# Side-chain swaps in a nanobody against a Maritalea cupin

The target was the Cupin 2 conserved barrel domain-containing protein from Maritalea, possibly just one domain of it.

Target: MRVKFDDLLEKLPGPATRKWPNGVWFAPAFNSDTLSVQLYTPKTGTYPTPPGVNIIYLAIRGRADVSISGVRHDMQIGDVVPVEADVPHEFVSFTSDFAVYVVFWRSLAQIKKREKAKAEAKRKAEENA

Starting nanobody, numbered sequentially rather than by an antibody scheme: QVQLQESGGGLVQPGGSLRLSCAASGTSLEIKETGWYRQAPGKERELVASIDMFNDTDYAESVEGRFTISRDNVKNTLYLQMNSLKPEDTAMYYCRDDFTDSWGQGTQVTVSS

Modelled complex:
Amino acid sequence: MRVKFDDLLEKLPGPATRKWPNGVWFAPAFNSDTLSVQLYTPKTGTYPTPPGVNIIYLAIRGRADVSISGVRHDMQIGDVVPVEADVPHEFVSFTSDFAVYVVFWRSLAQIKKREKAKAEAKRKAEENA
Amino acid sequence: QVQLQESGGGLVQPGGSLRLSCAASGTSLEIKETGWYRQAPGKERELVASIDMFNDTDYAESVEGRFTISRDNVKNTLYLQMNSLKPEDTAMYYCRDDFTDSWGQGTQVTVSS
């Protein structure tokens, strides 16, 4: 299966909402149990990243500066920027045409940790019933 | 504009089953977390079940093992399969998209003999 950049871009922005008054600037391309790929075209405001999730940014159009733990990095077309779970980062400047694929993913260790936490919570719930 | 429309509620006897649907437009239910909430008369709205971008699910203790949340990404629709229904499950059920903080108008579920 092939997901075309132009088809994703055509969906943006999603409509303005109370939470996102400038619209929704993410379009999902592919989701699985361990990985989600979304097209992101940042405008204004800061989208919070999900806690405990690793990120890979794949720059596909324009350019940006990204701050990772306070250190600025130049991002150009074709660049790959990994960000480990819960590491602070933000796009501090970018061209108006900047577009990036965002890969949200979980490691095997993170999957196992979450499965263990779910099993523990279920066991405790059964003990308290 | 974001719209979430629930359907599938109704009157059912204890032990019965219902399947709720939430059709979404103006947002994709795949972006972050979506879920079902319920509110019984005189009570606070509570989370029933949620599903995230990785299809990872969580359930309220009171419905664990009886309810199943699922999502059809092609139809952009969220489901709640409710089995072994009890009178305590009587409530208005709401679909929520966490990413946009959007709510549906709700569908009534009544479990009564």
């Amino acid at each position: 299966m092939r997901v075309k950049f132009d088809d994703l871009l055509e969906k943006l922005p999603g409509p303005a909402t109370r939470k996102w008054p400038n619209g929704v600037w993410f379009a999902p391309a592919f989701n699985s149990d361990t990985l989600s790929v979304q097209l992101y075209t940042p405008k204004t405001g800061t989208y919070p990243t999900p806690p405990g999730v690793n990120i890979i940014y794949l720059a596909i159009r324009g350019r940006a500066d990204v701050s990772i733990s306070g250190v600025r990095h130049d991002m150009q077309i074709g660049d790959v920027v990994p960000v480990e779970a819960d590491v602070p980062h933000e796009f501090v400047s970018f061209t108006s045409d900047f577009a990036v694929y965002v890969v949200f993913w979980r490691s095997l260790a993170q999957i196992k940790k979450r499965e263990k936490a779910k099993a523990e919570a279920k066991r405790k719930a059964e003990e308290n019933a | 504009q974001v719209q979430l429309q629930e359907s599938g509620g109704g009157l059912v006897q204890p032990g019965g089953s219902l399947r709720l649907s939430c059709a979404a437009s103006g947002t994709s239910l795949e972006i972050k977390e979506t879920g079902w909430y319920r509110q019984a008369p005189g009570k606070e709205r509570e989370l029933v079940a949620s599903i995230d971008m990785f299809n990872d699910t969580d359930y309220a203790e009171s419905v664990e093992g009886r309810f199943t949340i699922s999502r059809d990404n092609v139809k952009n629709t969220l489901y709640l399969q409710m089995n072994s229904l009890k009178p305590e499950d009587t409530a208005m059920y709401y679909c929520r998209d966490d990413f946009t903080d959007s709510w549906g108008q709700g569908t009534q579920v009544t479990v009564s003999s």

All structures here were computed, and every change in binding reflects a model's assessment of the interface, not a measurement.

## The CDR2 and CDR3 phenylalanines and their neighbours

The first mutant combined I31->N and F54->I. In CDR1, I31 lay against target F26 and P28, with a backbone hydrogen bond to Q38. In CDR2, F54 nestled among target D33, T34, L35, V53, F104, W105 and R106. The predicted effect was strongly negative. The model could not place the nanobody reliably, so there were no new contacts to read. Asparagine probably suited the nonpolar patch poorly, and branched isoleucine may have fitted the pocket badly.

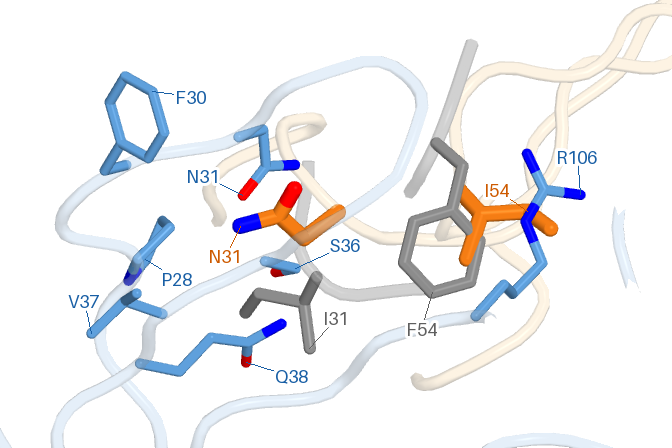
F54->I and I31->N overlaid on the earlier pose near target P28, Q38 and R106, with old side chains gray, new ones orange and target residues blue. Throughout, dashed lines are the polar contacts of just the one model drawn; the text goes by what most predictions agree on, which may be fewer bonds.

Next came D58->W and F99->S. D58 in CDR2 only grazed target K118, while F99 in CDR3 rested on target W20, V24 and Y47 and made a backbone hydrogen bond to W20. This was a poorer predicted binder, with an uncertain pose. Serine could hardly replace a ring on that hydrophobic surface, though the bulky tryptophan may also have hurt.

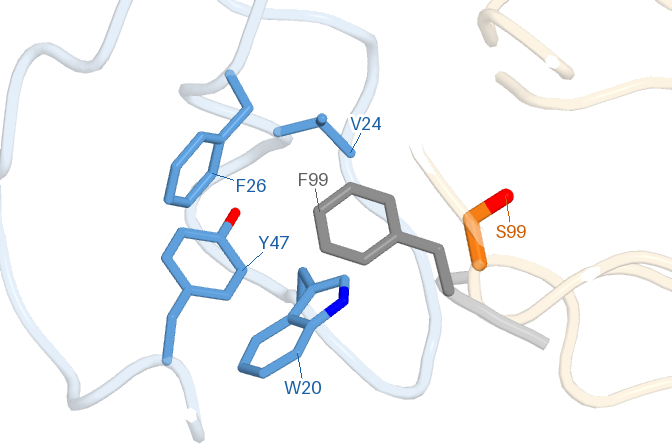
F99->S overlaid on the earlier pose beside target W20, V24, F26 and Y47.

F54->D with F99->Y changed both rings, one from the target's F104 pocket and one from its W20 patch. The result was a much poorer predicted binder that could not be positioned dependably. Burying a carboxylate among nonpolar groups was the likelier problem, but the tyrosine was not tested alone.

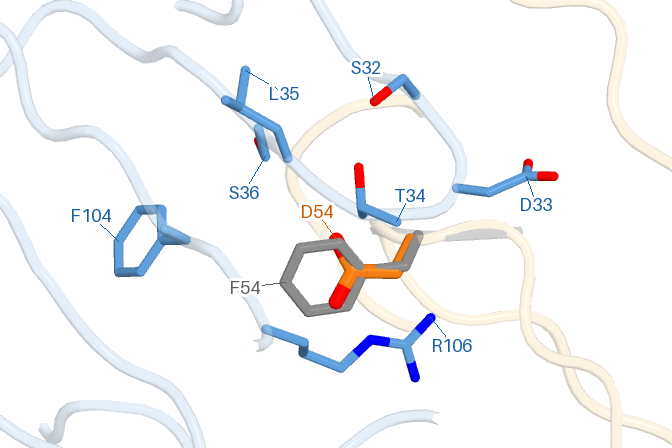
F54->D overlaid on the earlier pose among target D33, L35, F104 and R106.

F54->D was then paired with M53->T. M53 touched target S36 and F104 and hydrogen bonded to N31 through its backbone. Again the predicted effect was strongly negative and the pose unresolved. Together the swaps presumably removed much of CDR2's hydrophobic surface. The starting design remained the running best.

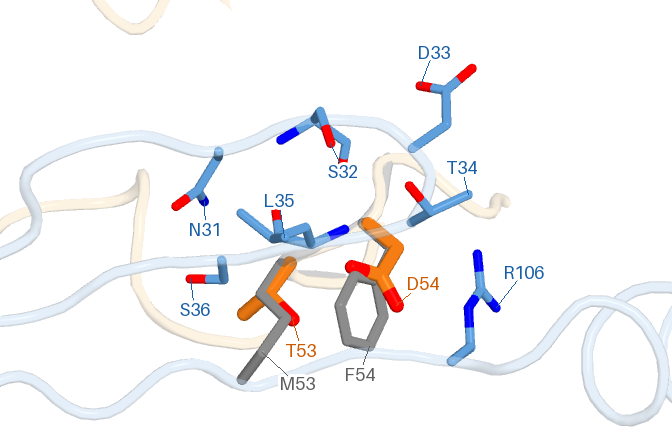
F54->D and M53->T overlaid on the earlier pose near target N31, L35, S36 and R106.

## CDR1 and the surrounding loops

E30->L and T34->S both fell in CDR1. E30 lay against target P28 and N31, with a backbone hydrogen bond to the latter, while the binder's T34 had no consistent partner. The predicted effect was large and positive, making this the running best. L30 touched the same residues without that bond, and S34 stayed uninvolved. Binder N55 and N73 gained hydrogen bonds to target N31, and F99 gained a backbone bond to target K19. Leucine plausibly suited the proline ring better than a charged group did, although serine could have helped indirectly.

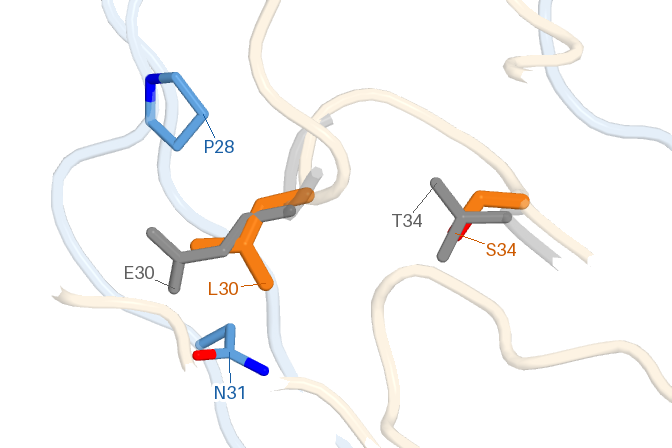
E30->L and T34->S, shown with target P28 and N31.

On that background, L30->Q altered the contact with target P28 and N31, and T100->E replaced a CDR3 residue resting on target T17. This mutant was a far poorer predicted binder, with no trustworthy pose. Glutamine may have reintroduced unwelcome polarity beside the proline, and glutamate added charge to a neutral contact.

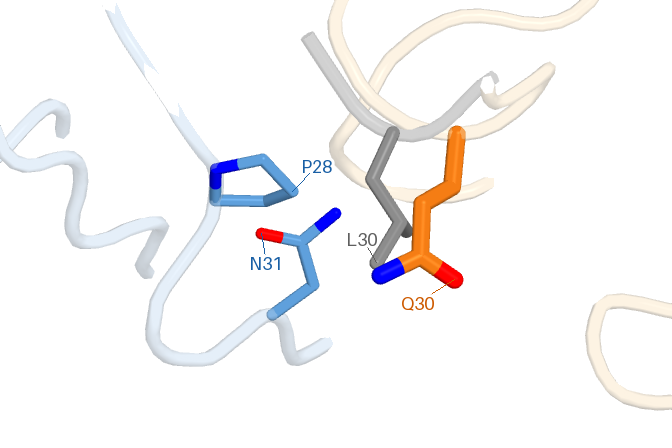
L30->Q beside target P28 and N31.

L30->V shortened the side chain against target P28, while F54->Y added a hydroxyl in the target's F104 pocket. The predicted effect was sharply negative, and the placement became unreliable. Valine may have lacked reach, or the pocket may have had no room for the hydroxyl.

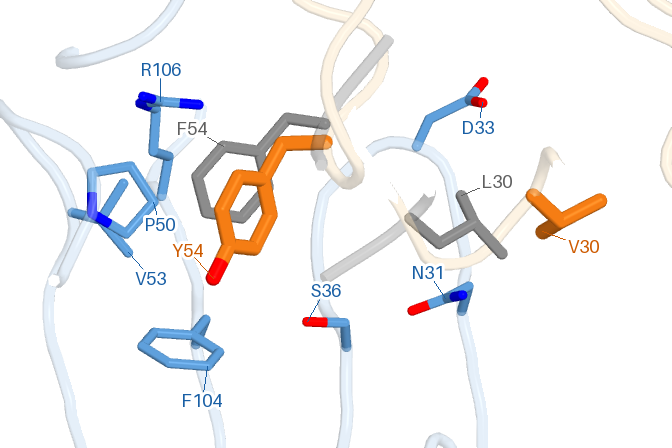
F54->Y and L30->V with target N31, V53, F104 and R106.

## CDR2, from the pocket to the helical region

F54->Y in the pocket was also tried with T57->D, where the threonine's backbone had hydrogen bonded to target K118. It too gave a much poorer predicted binder without a settled pose. The repeat cast suspicion on tyrosine, though neither mutant isolated it.

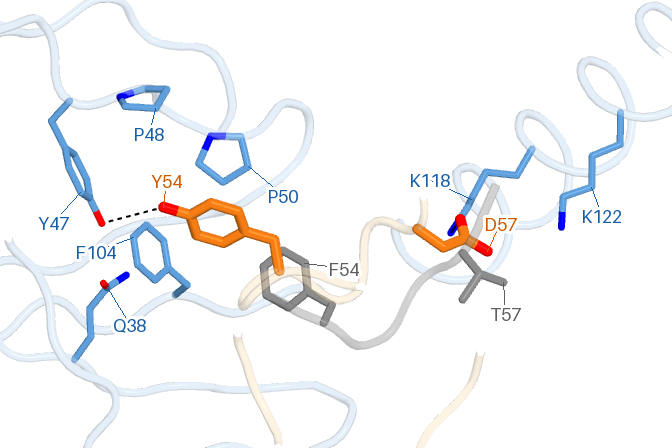
F54->Y and T57->D with target Q38, F104, K118 and K122.

Another mutant carried S28->Y and D56->Y. S28 in CDR1 touched target P28, and D56 formed salt bridges with target R106, R114 and K118. The predicted effect was heavily negative. Y28 reached target P15, V24 and F26, and Y56 lay along R106, I111, R114 and E115. Binder D52 picked up salt bridges to those arginines, and K32 a hydrogen bond to target Q38. However, L30 lost target P28 and N31, and I31 lost F26. The added contacts apparently could not repay a displaced CDR1 and the missing charge at 56.

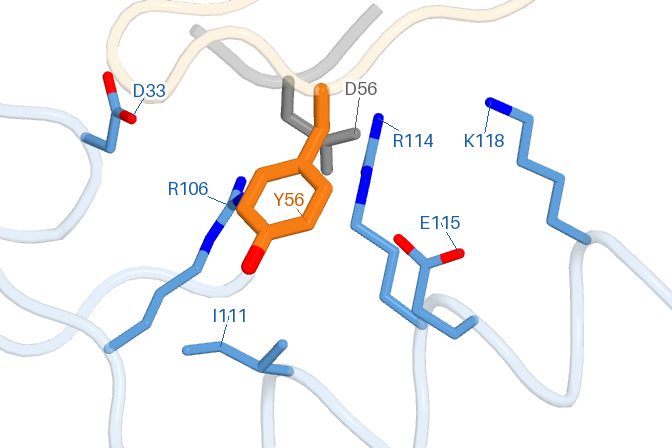
D56->Y among target R106, I111, R114, E115 and K118.

K32->D and F54->M followed. K32 in CDR1 merely brushed target P48, and F54 filled the pocket lined by target L35, V53 and F104. This was a better predicted binder and became the running best. M54 kept the pocket contacts except D33, while D32 skimmed target P50. Binder D52 took over the bridge to target R106 from D56, and D58 lost its bridge to R114. M53 gained contact with target P50, and framework E64 with target K122. Flexible, unbranched methionine may have adapted to the pocket in a way the other replacements could not. Removing the lysine, which had started near target K19, may also have helped.

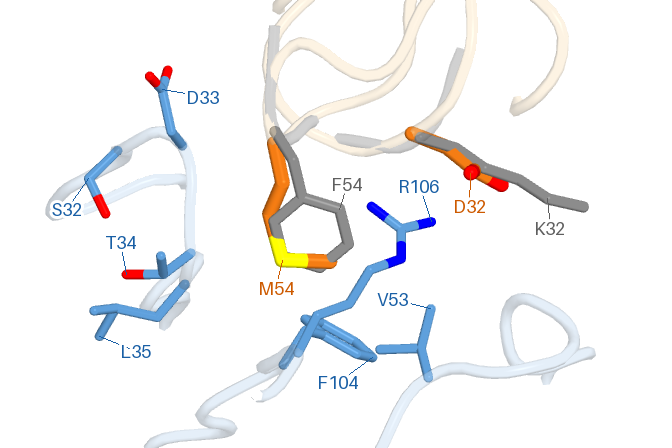
F54->M and K32->D with target L35, V53, F104 and R106.

T57->I and D58->S were added next. T57 had its backbone bond to target K118, and D58 by then had no stable contact. The predicted effect was positive, so both swaps joined the running best. I57 retained the bond and S58 only just reached K118, so the contacts did little to explain the gain.

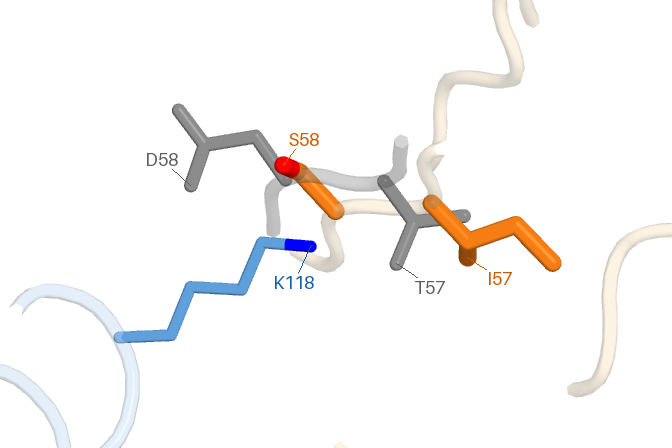
T57->I and D58->S beside target K118.

G26->L and D56->N changed a CDR1 glycine lightly touching target G14, P15 and V24, and the aspartate bridging target R114 and K118 near the like-charged E115. Out came a far poorer predicted binder with an indeterminate pose. Asparagine preserved size but could not form salt bridges, and leucine may have crowded the glycine's site.

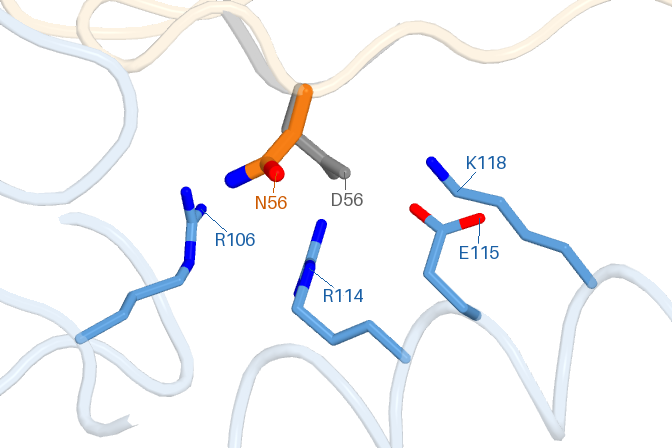
D56->N overlaid on the earlier pose near target R106, R114, E115 and K118.

## CDR1 alongside CDR3 and CDR2

D32->G removed a side chain at the fringe of target P48 and P50, and T100->N changed the one against target T17. The predicted effect was strongly negative. G32 made no lasting contact and N100 still touched T17, but I31 lost target P28 and binder D98 lost its backbone bond to target K19. Glycine may have loosened CDR1, or asparagine may have shifted CDR3.

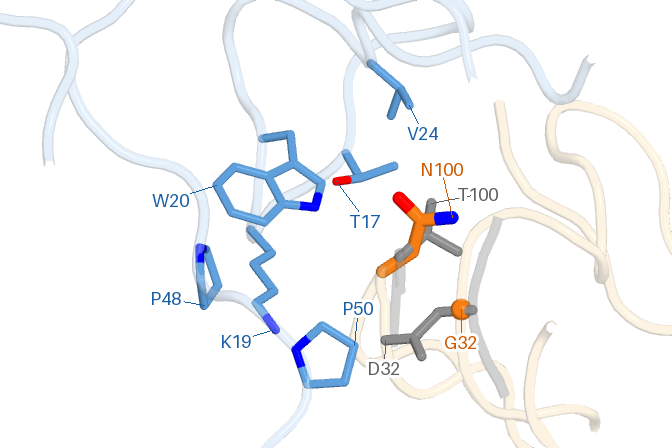
T100->N and D32->G with target T17, K19, P48 and P50.

I31->L came with T100->Y. I31 sat on target F26 and P28 with its backbone bonded to Q38, and T100 leaned on target T17. The mutant was a much poorer predicted binder. L31 kept those contacts and added packing against target A27 and Q38, while Y100 extended to V24. Binder D101 gained contact with target K19, and L30's backbone bond switched from target Q38 to N31. The contacts offered no clear explanation, though both swaps removed a beta-branched residue that may have shaped its loop.

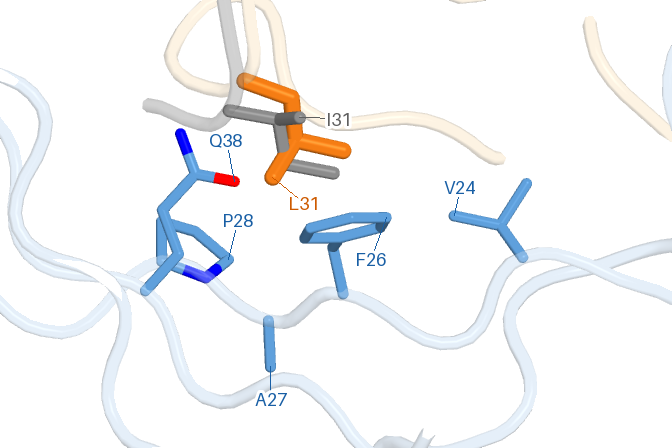
I31->L against target F26, A27, P28 and Q38.

G26->A and D56->E made smaller changes to the glycine near target P15 and the aspartate paired with target R114 and K118. The predicted effect was nevertheless severely negative, leaving no credible pose. Charge was preserved, so either the longer acid fitted poorly or position 26 needed glycine's small size and flexibility.

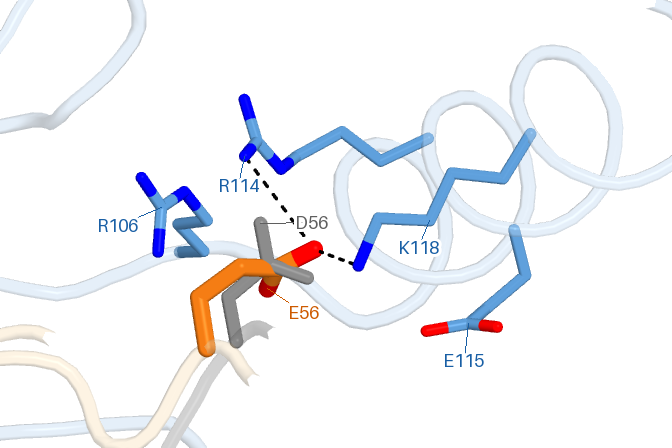
D56->E near target R106, R114, E115 and K118.

In I57->L with F99->N, the isoleucine had been backbone bonded to target K118. The phenylalanine covered target W20, V24, F26 and P48, with backbone bonds to K19 and W20. This gave a poorer predicted binder. L57 kept its bond, and N99 retained the backbone bond to W20 and added another hydrogen bond there, but the ring's packing and its K19 bond vanished. Framework V2 also left target T17, and L30's backbone bond moved from target Q38 to N31. As with serine at 99, lost hydrophobic contact seemed the likeliest cause.

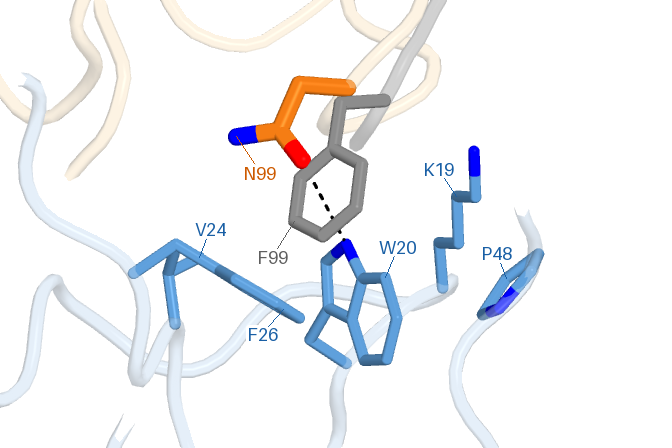
F99->N beside target K19, W20, V24, F26 and P48.

## The whole interface

The best design carried E30->L, K32->D, T34->S, F54->M, T57->I and D58->S. It was a far better predicted binder than the start, with a confidently modelled interface.

Final nanobody: QVQLQESGGGLVQPGGSLRLSCAASGTSLLIDESGWYRQAPGKERELVASIDMMNDISYAESVEGRFTISRDNVKNTLYLQMNSLKPEDTAMYYCRDDFTDSWGQGTQVTVSS

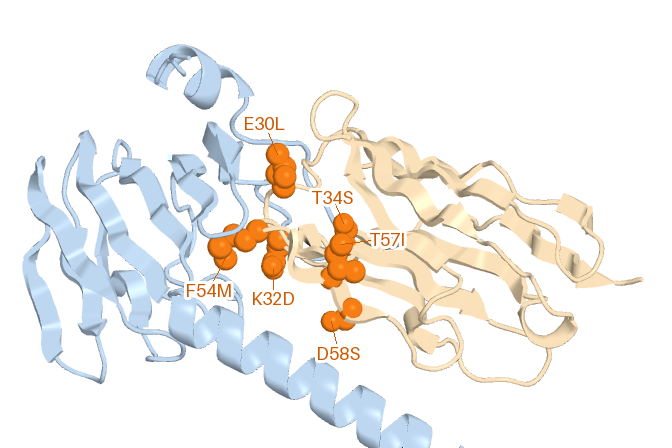
The final complex, with the target pale blue, the binder pale orange and side chains differing from the start as orange spheres.

Because swaps came in pairs, preferences at single positions remain inferences. The predictions favor hydrophobic binder side chains at the main patches: L30 and I31 around target P28 and F26, M53 and M54 around target F104, and F99 over target W20 and V24. They also favor acidic D52 facing target R106 and D56 facing target R114 and K118, along with keeping binder G26 and T100.

The predictions argue against polar replacements at 30, 31, 54 and 99, branched or hydroxyl-bearing residues at 54, and changes to the charge or length of D56. Extra bulk is no shortcut either, since mutants that touched more of the target locally could still be much poorer predicted binders.